Student: What is the target?

Tutor: It is ribosome-binding factor A from Rickettsiales, a bacterial protein that helps the small ribosomal subunit mature. The site is a mostly helical surface, with hydrophobic and charged side chains side by side and a loop nearby.

Student: The target sequence is: MTYQYKKPPTNRQLKVSELIKQEMAMIFAKGEIFLPELEKIPVTVTDVKISADLKISTIFINPLDDKIDKDLIKALNILAPEYRKKISNRINLKFSPQIRFQIDKFIDEKINIEKLFDKVNAN

The starting nanobody is: QVQLQESGGGLVQAGGSLRLSCAASAALFSLSVMGWYRQAPGKERAAAAAALRSGGTAAADSVKGRFTISRDNAKNTVYLQMNSLKPEDTAVYYCAAHLDDEDDDEYWGQGTQVTVSS

In silico complex, binder last:
């Protein structure tokens, strides 16, 4: 199913997206998924978008920290059903969407452009 | 050509330990985040743990503190050390390789049975 950006999200999509965003931010802040003795990785949620059929929630991750790479995103997606269970238990929803994670490409692209300008301007 | 091969499953008493191994080809292993999954009877397959190429690890809440994933890049092998086993851990355990490519390709082993008796 193809999501159309020209159609605005419904009030229900916006409410569910905000609830998921708040709960994911809390889960990451508490470090509940990663082993704390190794190193706490700062994972920041920039946005949550839910599909029109309310079945898939995409959680966008801020790439500003160098530790946020494709491997970390794959690990988050490997454990996405665990995050879905945590959110479902904390939010009173009869049907919870499946969870997936992506790098926030807008922020990532801005960072790469800024690095290119810095390199050109440094000498 | 065998891409992923699990081993180390078997029958163990509750409270016991097992170590699972998953050998992969060098090409596949070097390009992949490695994961261990399990599927109990009548349930969906679920991730247990993941190991990044950089050495970071992640684990599901249900196994945290009891299972440890590690990867040996020299042997192209990922391990799952399972301690304090419970009857609820009874499942087929699968190794998976998640490639960093444009198609997000996944490769799966055939699975190894772990049975925990009370």

How do they meet?

Tutor: All structures and binding effects here come from computation, and none is an experimental measurement. Numbering runs sequentially along each chain, without an antibody scheme. The binder's Tyr37, Ala47, Ala50 and His98 gather around target Ile78. Its Arg53 forms a salt bridge with target Asp71, while its Asp100, Asp104 and Asp61 pair with target Lys70, Lys74 and Lys86, respectively.

Student: What does p.Leu99Gly do in the binder's CDR3?

Tutor: It is predicted to bind worse than the start, which remains the running best. Leu99 makes a backbone hydrogen bond to target Lys74, whereas the glycine candidate has no reliable placement. Glycine's flexibility may loosen the loop.

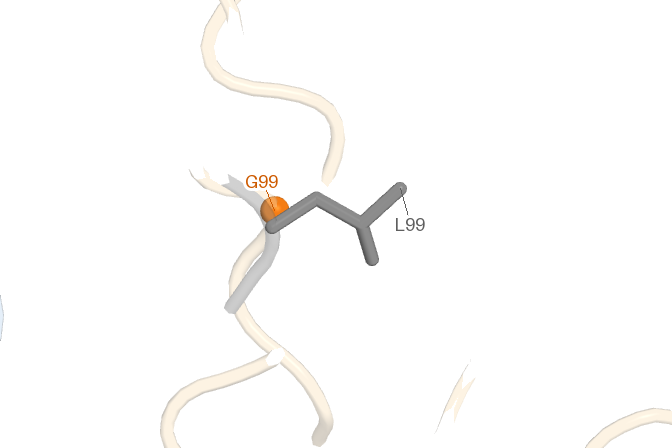
The p.Leu99Gly site, with the old side chain gray and the new residue orange; target residues, blue in these close-ups, are too distant to appear. Throughout, dashed lines are the polar contacts of just the one model drawn; some don't hold up in repeat predictions, and the text doesn't count them.

Student: What about p.Ala50Phe, p.Ser54His and p.Ala58Val in CDR2?

Tutor: The calculation favors this candidate, making it the running best. Phe50 keeps alanine's contact with target Ile78. His54 rests against target Lys67, where serine only grazed Asp71. Val58 turns marginal contacts into packing against target Ile33, Ala75 and Leu79. Binder Ala59 also gains backbone hydrogen bonds to target Glu32 and Tyr83. Fuller coverage of a hydrophobic surface plausibly helps, though no single mutation can be credited.

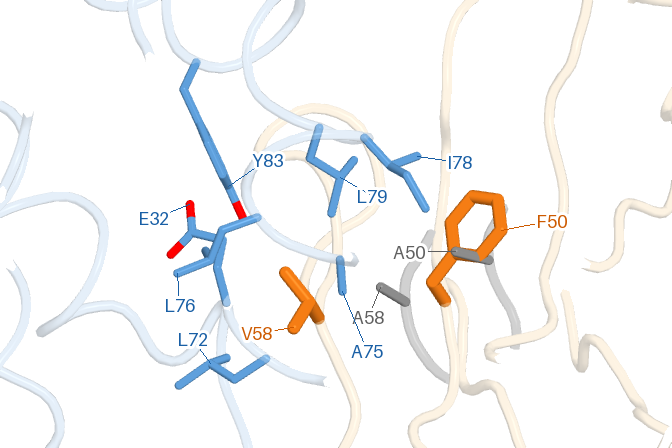
Mutations p.Ala58Val and p.Ala50Phe, with target residues including Ala75, Ile78 and Leu79.

Student: And p.Arg53His, p.His54Asn and p.Thr57Ile?

Tutor: That combination is predicted to bind much worse and is dropped. In the running best, Arg53 pairs with target Asp71, His54 touches Lys67, and Thr57 bonds backbone to backbone with Phe34. The new pose is uncertain, but the shorter, mostly neutral histidine would be a poor substitute in arginine's salt bridge.

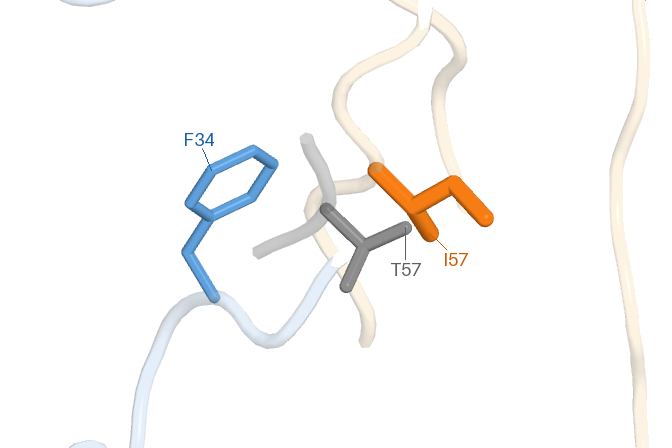
Mutation p.Thr57Ile beside target Phe34.

Student: How does p.Ala59Lys fare?

Tutor: It is predicted to bind better and joins the running best. This CDR2 residue keeps the same backbone hydrogen bonds to target Glu32 and Tyr83, so the contacts do not explain the gain. A positive charge near Glu32 might help, although no salt bridge appears.

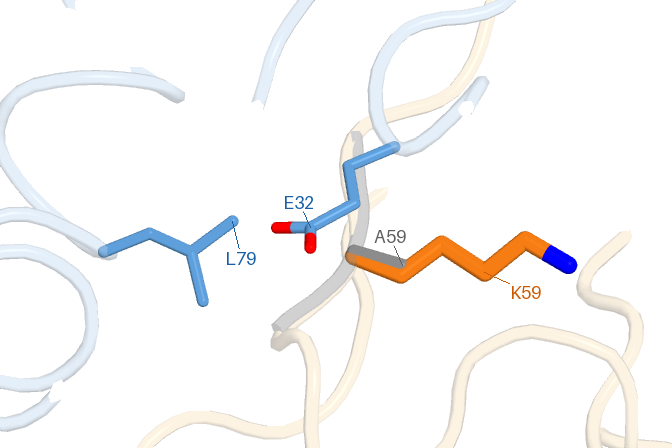
Mutation p.Ala59Lys with target Glu32 and Leu79.

Student: What happens with p.Gly56Leu, p.Val58Leu and p.Lys59Ala?

Tutor: The calculation strongly disfavors them, so Lys59 stays. Gly56 lies lightly against target Phe34, Leu35 and Pro36, and Val58 sits on the hydrophobic patch. No trustworthy pose emerges after the change. Enlarging both may crowd CDR2, while the return to alanine undoes the previous gain.

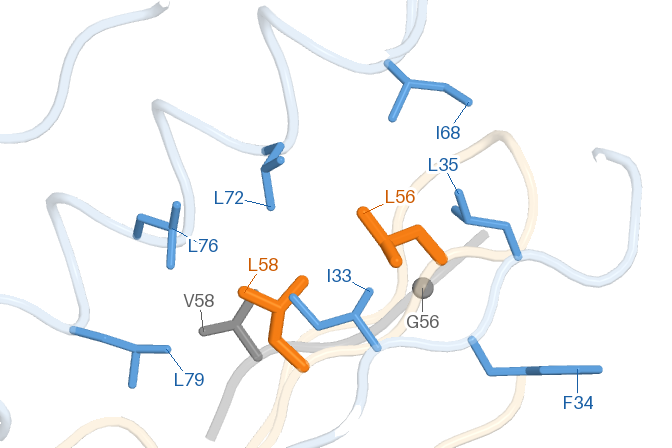
Mutations p.Val58Leu and p.Gly56Leu, with target residues including Ile33, Leu35 and Leu79.

Student: And p.Phe50Leu, p.Gly55Arg and p.Gly56Thr?

Tutor: This candidate is predicted to bind far worse and is set aside. It shrinks the side chain on target Ile78 and replaces both glycines skimming target Leu35 and Pro36. Its placement is unresolved, but glycine allows backbone angles that other residues resist, and this turn may need them.

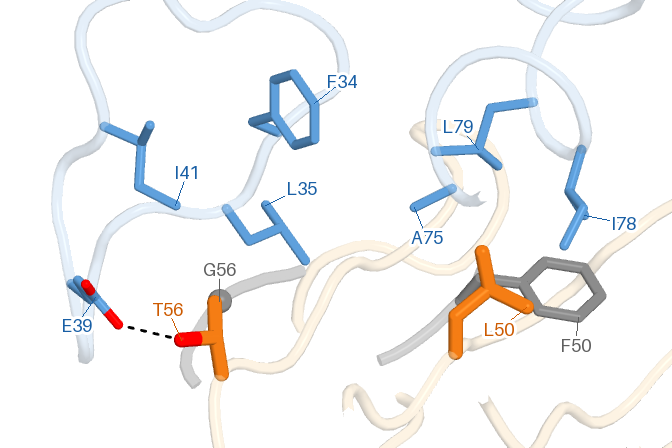
Mutations p.Phe50Leu and p.Gly56Thr, with target residues including Phe34, Leu35 and Ile78.

Student: What about p.Lys59Tyr?

Tutor: It is heavily disfavored by the calculation, and lysine is retained. Both alanine and lysine support backbone bonds to target Glu32 and Tyr83, but tyrosine yields no dependable pose. Perhaps a bulky ring obstructs that close approach.

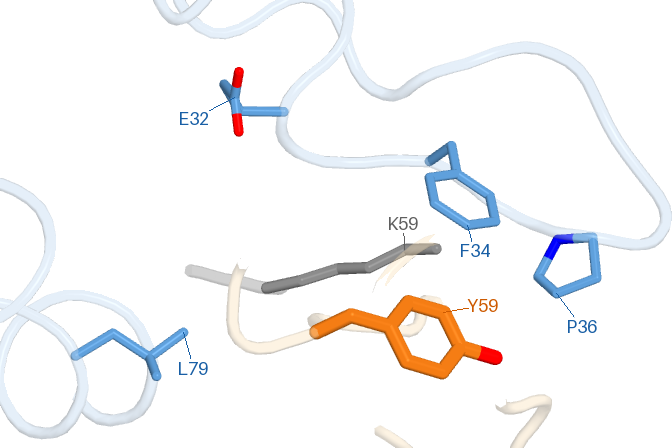
Mutation p.Lys59Tyr with target Glu32, Phe34, Pro36 and Leu79.

Student: What does p.Val58Leu do alone?

Tutor: It is predicted to bind much worse, leaving valine in the running best. Leucine keeps target Ile33, Ala75 and Leu79 and adds Leu72 and Leu76. Binder Phe50 and Lys64 gain contacts too. However, binder Val33 loses target Lys74, and binder Ala47 loses Ile78 and Leu79. In these surroundings, the longer side chain may shift the nanobody at its neighbors' expense.

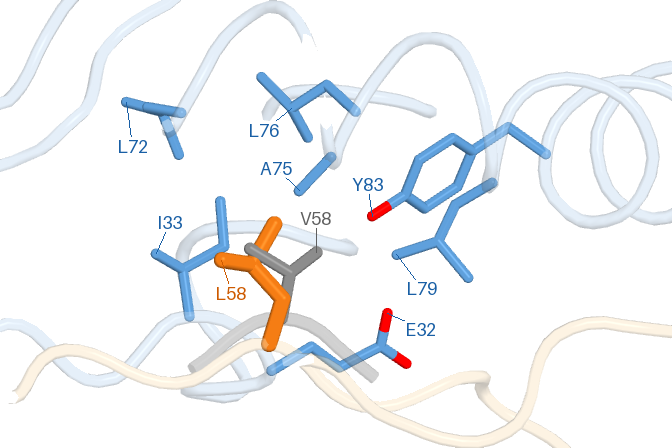
Mutation p.Val58Leu, with target residues including Ile33, Leu72, Leu76 and Leu79.

Student: And p.Leu99Phe?

Tutor: The calculation disfavors it by a wide margin, so leucine stays. The backbone bond to target Lys74 survives, but binder Lys59 loses its bonds to Glu32 and Tyr83, and binder Asp100 no longer packs against Lys70. A larger CDR3 residue seems to disturb even distant parts of the interface.

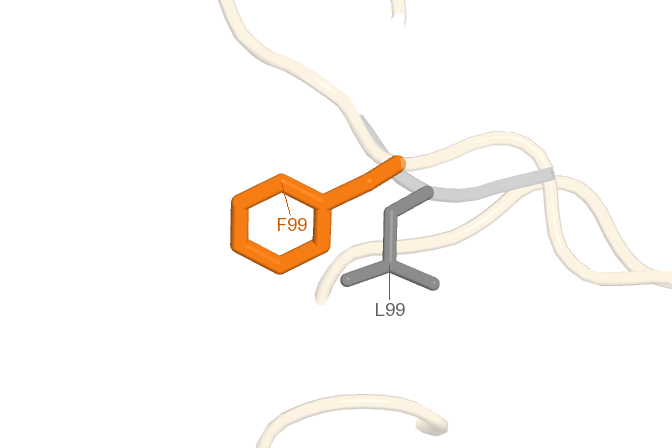
Mutation p.Leu99Phe, with no target residue near enough to be drawn.

Student: What about p.Leu52Ile, p.Val58Leu and p.Asp100Ala?

Tutor: Together they are predicted to bind better, and all enter the running best. Ile52 keeps target Asp71 but gives up Leu72, which Leu58 now reaches along with Leu76. Ala100 loses the salt bridge to target Lys70, and binder Asp101 takes it over. Binder Glu102 gains a backbone bond to target Lys74, while the binder's Asp104 loses its bridge to Lys74 and its Lys59 loses the bond to Tyr83.

Since Leu58 alone is disfavored, its surroundings evidently matter. Ile52 may make room near target Leu72, but its effect cannot be separated from that of Ala100.

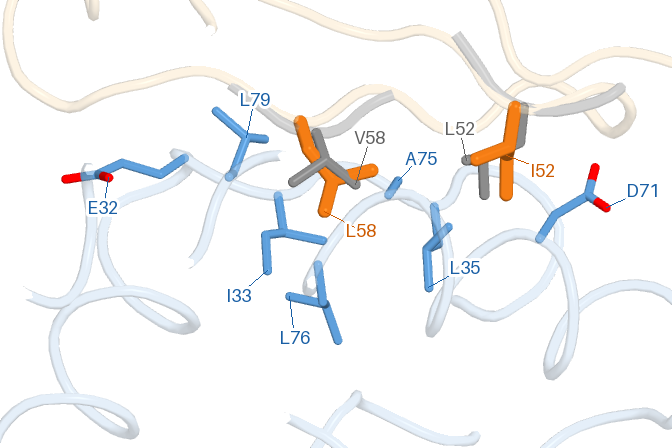
Mutations p.Val58Leu and p.Leu52Ile, with target residues including Ile33, Asp71, Leu76 and Leu79.

Student: How do p.Val33Lys, p.Phe50Tyr and p.Leu99Gln fare?

Tutor: They are predicted to bind far worse and are not kept. Val33, in CDR1, rests on target Asp71 and Lys74, Phe50 on Ile78, and Leu99 bonds to Lys74. All become more polar, and no convincing pose results. Burying polar groups could be costly, and target Lys74 might repel the new lysine.

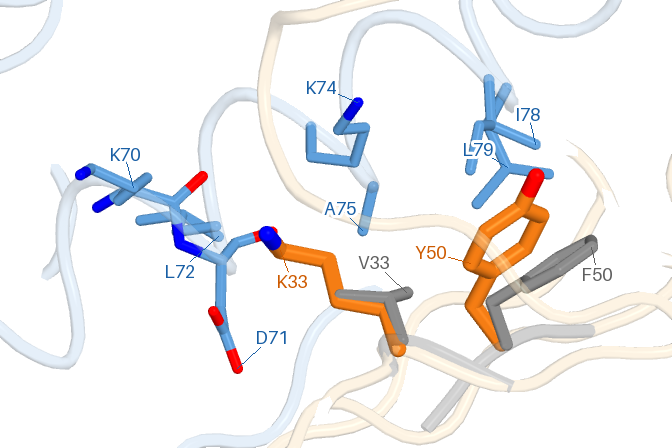
Mutations p.Val33Lys and p.Phe50Tyr laid onto the earlier pose, with target residues including Asp71, Lys74 and Ile78.

Student: And p.Val33Thr, p.Phe50Tyr and p.Gly56Met?

Tutor: These are strongly disfavored by the calculation and discarded. Hydroxyl groups enter the nonpolar side chains facing target Lys74 and Ile78, and methionine replaces a glycine beside the target loop. Without a reliable pose, either polarity or bulk could be responsible.

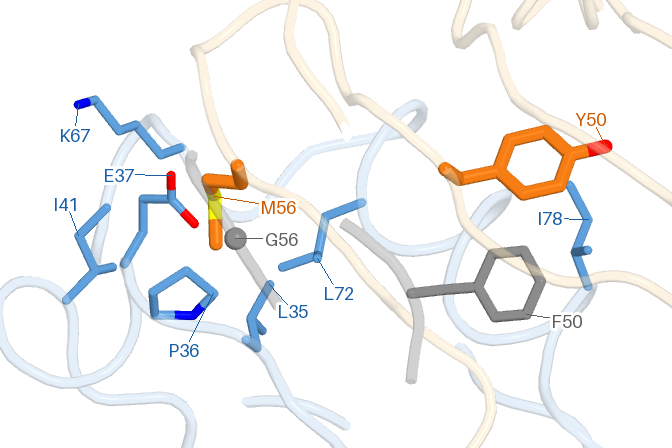
Mutations p.Gly56Met and p.Phe50Tyr, with target residues including Leu35, Pro36 and Ile78.

Student: What about p.Arg53His, p.Gly55Ala and p.Thr57Arg?

Tutor: Much worse binding is predicted, so the running best stands. The mutations remove the arginine paired with target Asp71, stiffen the turn near Pro36, and enlarge the residue bonded to Phe34. The pose is too uncertain to show which matters most.

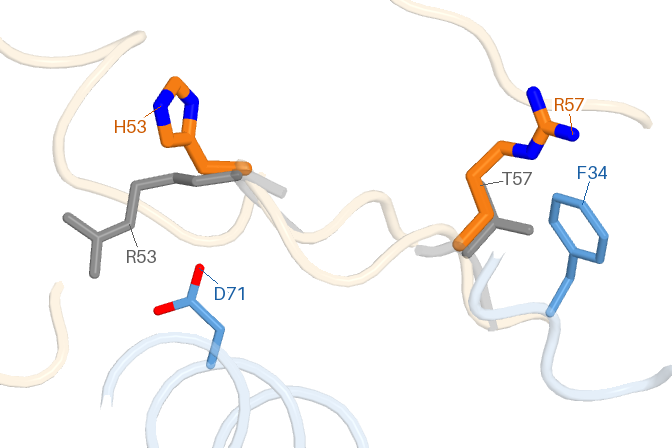
Mutations p.Thr57Arg and p.Arg53His laid onto the earlier pose, with target Phe34 and Asp71.

Student: What does p.Gly56Met do by itself?

Tutor: It is predicted to bind far worse, and glycine remains. Where glycine only brushes the target loop, methionine packs against target Ile33, Leu35 and Leu72. Yet binder Lys59 loses its backbone bond to Glu32, suggesting that the added packing pushes CDR2 out of alignment.

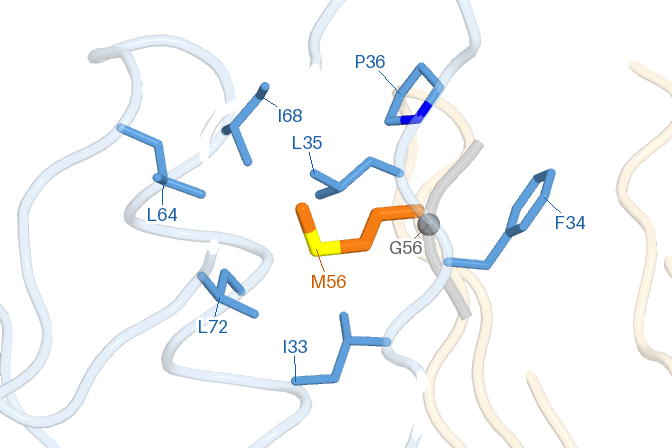
Mutation p.Gly56Met, with target residues including Ile33, Leu35 and Leu72.

Student: And p.Gly55Glu?

Tutor: The calculation strongly disfavors it, so this glycine stays too. Glycine grazes target Phe34 and Pro36, and glutamate only Pro36. Binder Asp104 regains target Lys74, but the binder's His54, Lys59 and Asp101 lose their contacts with Ile68, Glu32 and Lys70, respectively. The turn may be distorted, with little offered in return.

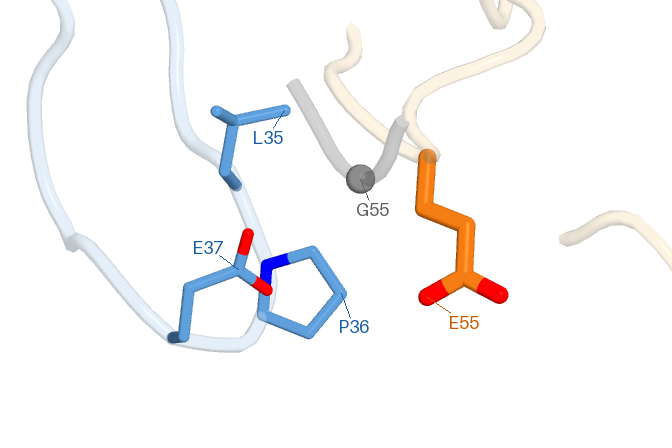
Mutation p.Gly55Glu beside target Leu35, Pro36 and Glu37.

Student: What happens with p.Ile52Val, p.Leu58Arg and p.Asp101Asn?

Tutor: This candidate is predicted to bind much worse and is dropped. It trims the side chain on target Asp71, puts a charge where leucine meets the hydrophobic patch, and neutralizes the partner of target Lys70. Burying arginine is a likely problem, though no firm pose confirms it.

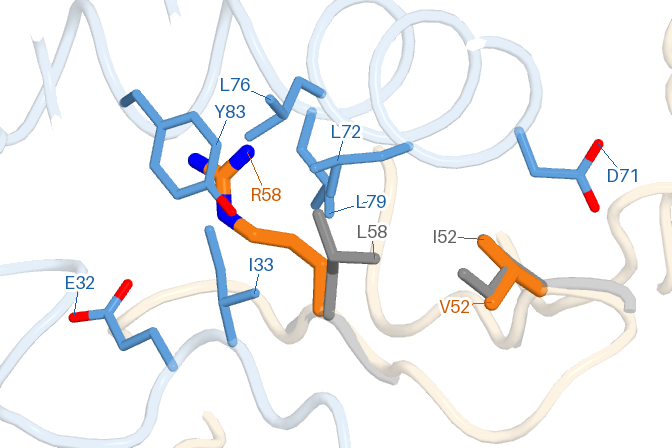
Mutations p.Leu58Arg and p.Ile52Val laid onto the earlier pose, with target residues including Ile33, Asp71 and Leu79.

Student: And p.Phe50Lys, p.Leu99Lys and p.Asp103Gly?

Tutor: They are heavily disfavored by the calculation, and none is carried forward. Lysines replace the residues meeting target Ile78 and Lys74, and an aspartate just touching Lys74 disappears. The placement is unreliable, but added positive charge probably suits this lysine-bearing helix poorly.

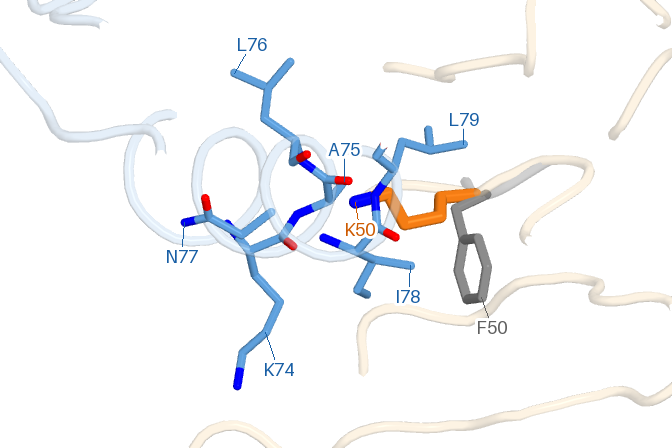
Mutation p.Phe50Lys laid onto the earlier pose, with target residues including Lys74, Ala75 and Ile78.

Student: What about p.Val33Ile, p.Phe50Asn and p.Thr57Ile?

Tutor: They are predicted to bind far worse, leaving the running best unchanged. Isoleucines replace the smaller residues at target Asp71, Lys74 and Phe34, and polar asparagine replaces the ring on Ile78. Lost hydrophobic cover may contribute, but no clear pose separates the effects.

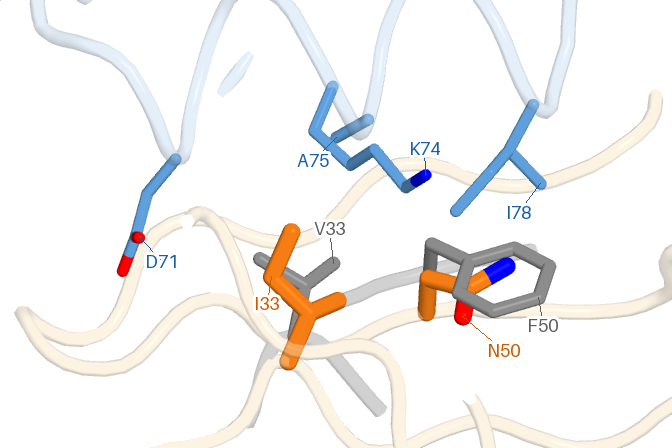
Mutations p.Val33Ile and p.Phe50Asn with target Asp71, Lys74, Ala75 and Ile78.

Student: Which design is best overall?

Tutor: It carries p.Ala50Phe, p.Leu52Ile, p.Ser54His, p.Ala58Leu, p.Ala59Lys and p.Asp100Ala. It is predicted to bind far better than the start, with moderate confidence in the modelled interface.

Its sequence is: QVQLQESGGGLVQAGGSLRLSCAASAALFSLSVMGWYRQAPGKERAAAAFAIRHGGTLKADSVKGRFTISRDNAKNTVYLQMNSLKPEDTAVYYCAAHLADEDDDEYWGQGTQVTVSS

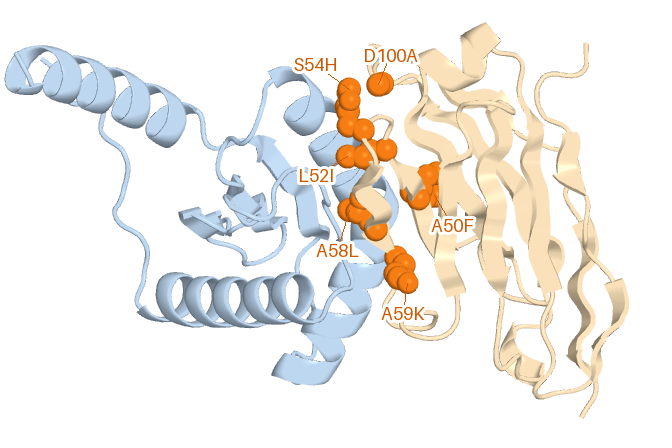
The final complex, with the target pale blue, the binder pale orange and side chains that differ from the start as orange spheres.

Student: So what does this target want from a binder?

Tutor: The predictions favor a hydrophobic center. Binder Phe50, with Tyr37, Ala47 and His98, covers target Ile78. Binder Leu58 fills the patch formed by target Ile33, Leu72, Ala75, Leu76 and Leu79, though it is favored only in the company of Ile52 and Ala100.

Around that center, the favored design matches charges: binder Arg53 with target Asp71, Asp101 with Lys70, Asp61 with Lys86, and Lys64 with Glu32. Binder Thr57 and Lys59 bond through their backbones to target Phe34 and Glu32, and binder Leu99 is preferred to both glycine and phenylalanine.

The predictions argue against replacing binder Gly55 or Gly56 and against tyrosine at 59. Polar residues at 50, arginine at 58 and histidine at 53 also look unfavorable, though they appear only in combinations. Extra packing is best avoided when it costs the contacts that hold the rest of the nanobody in place.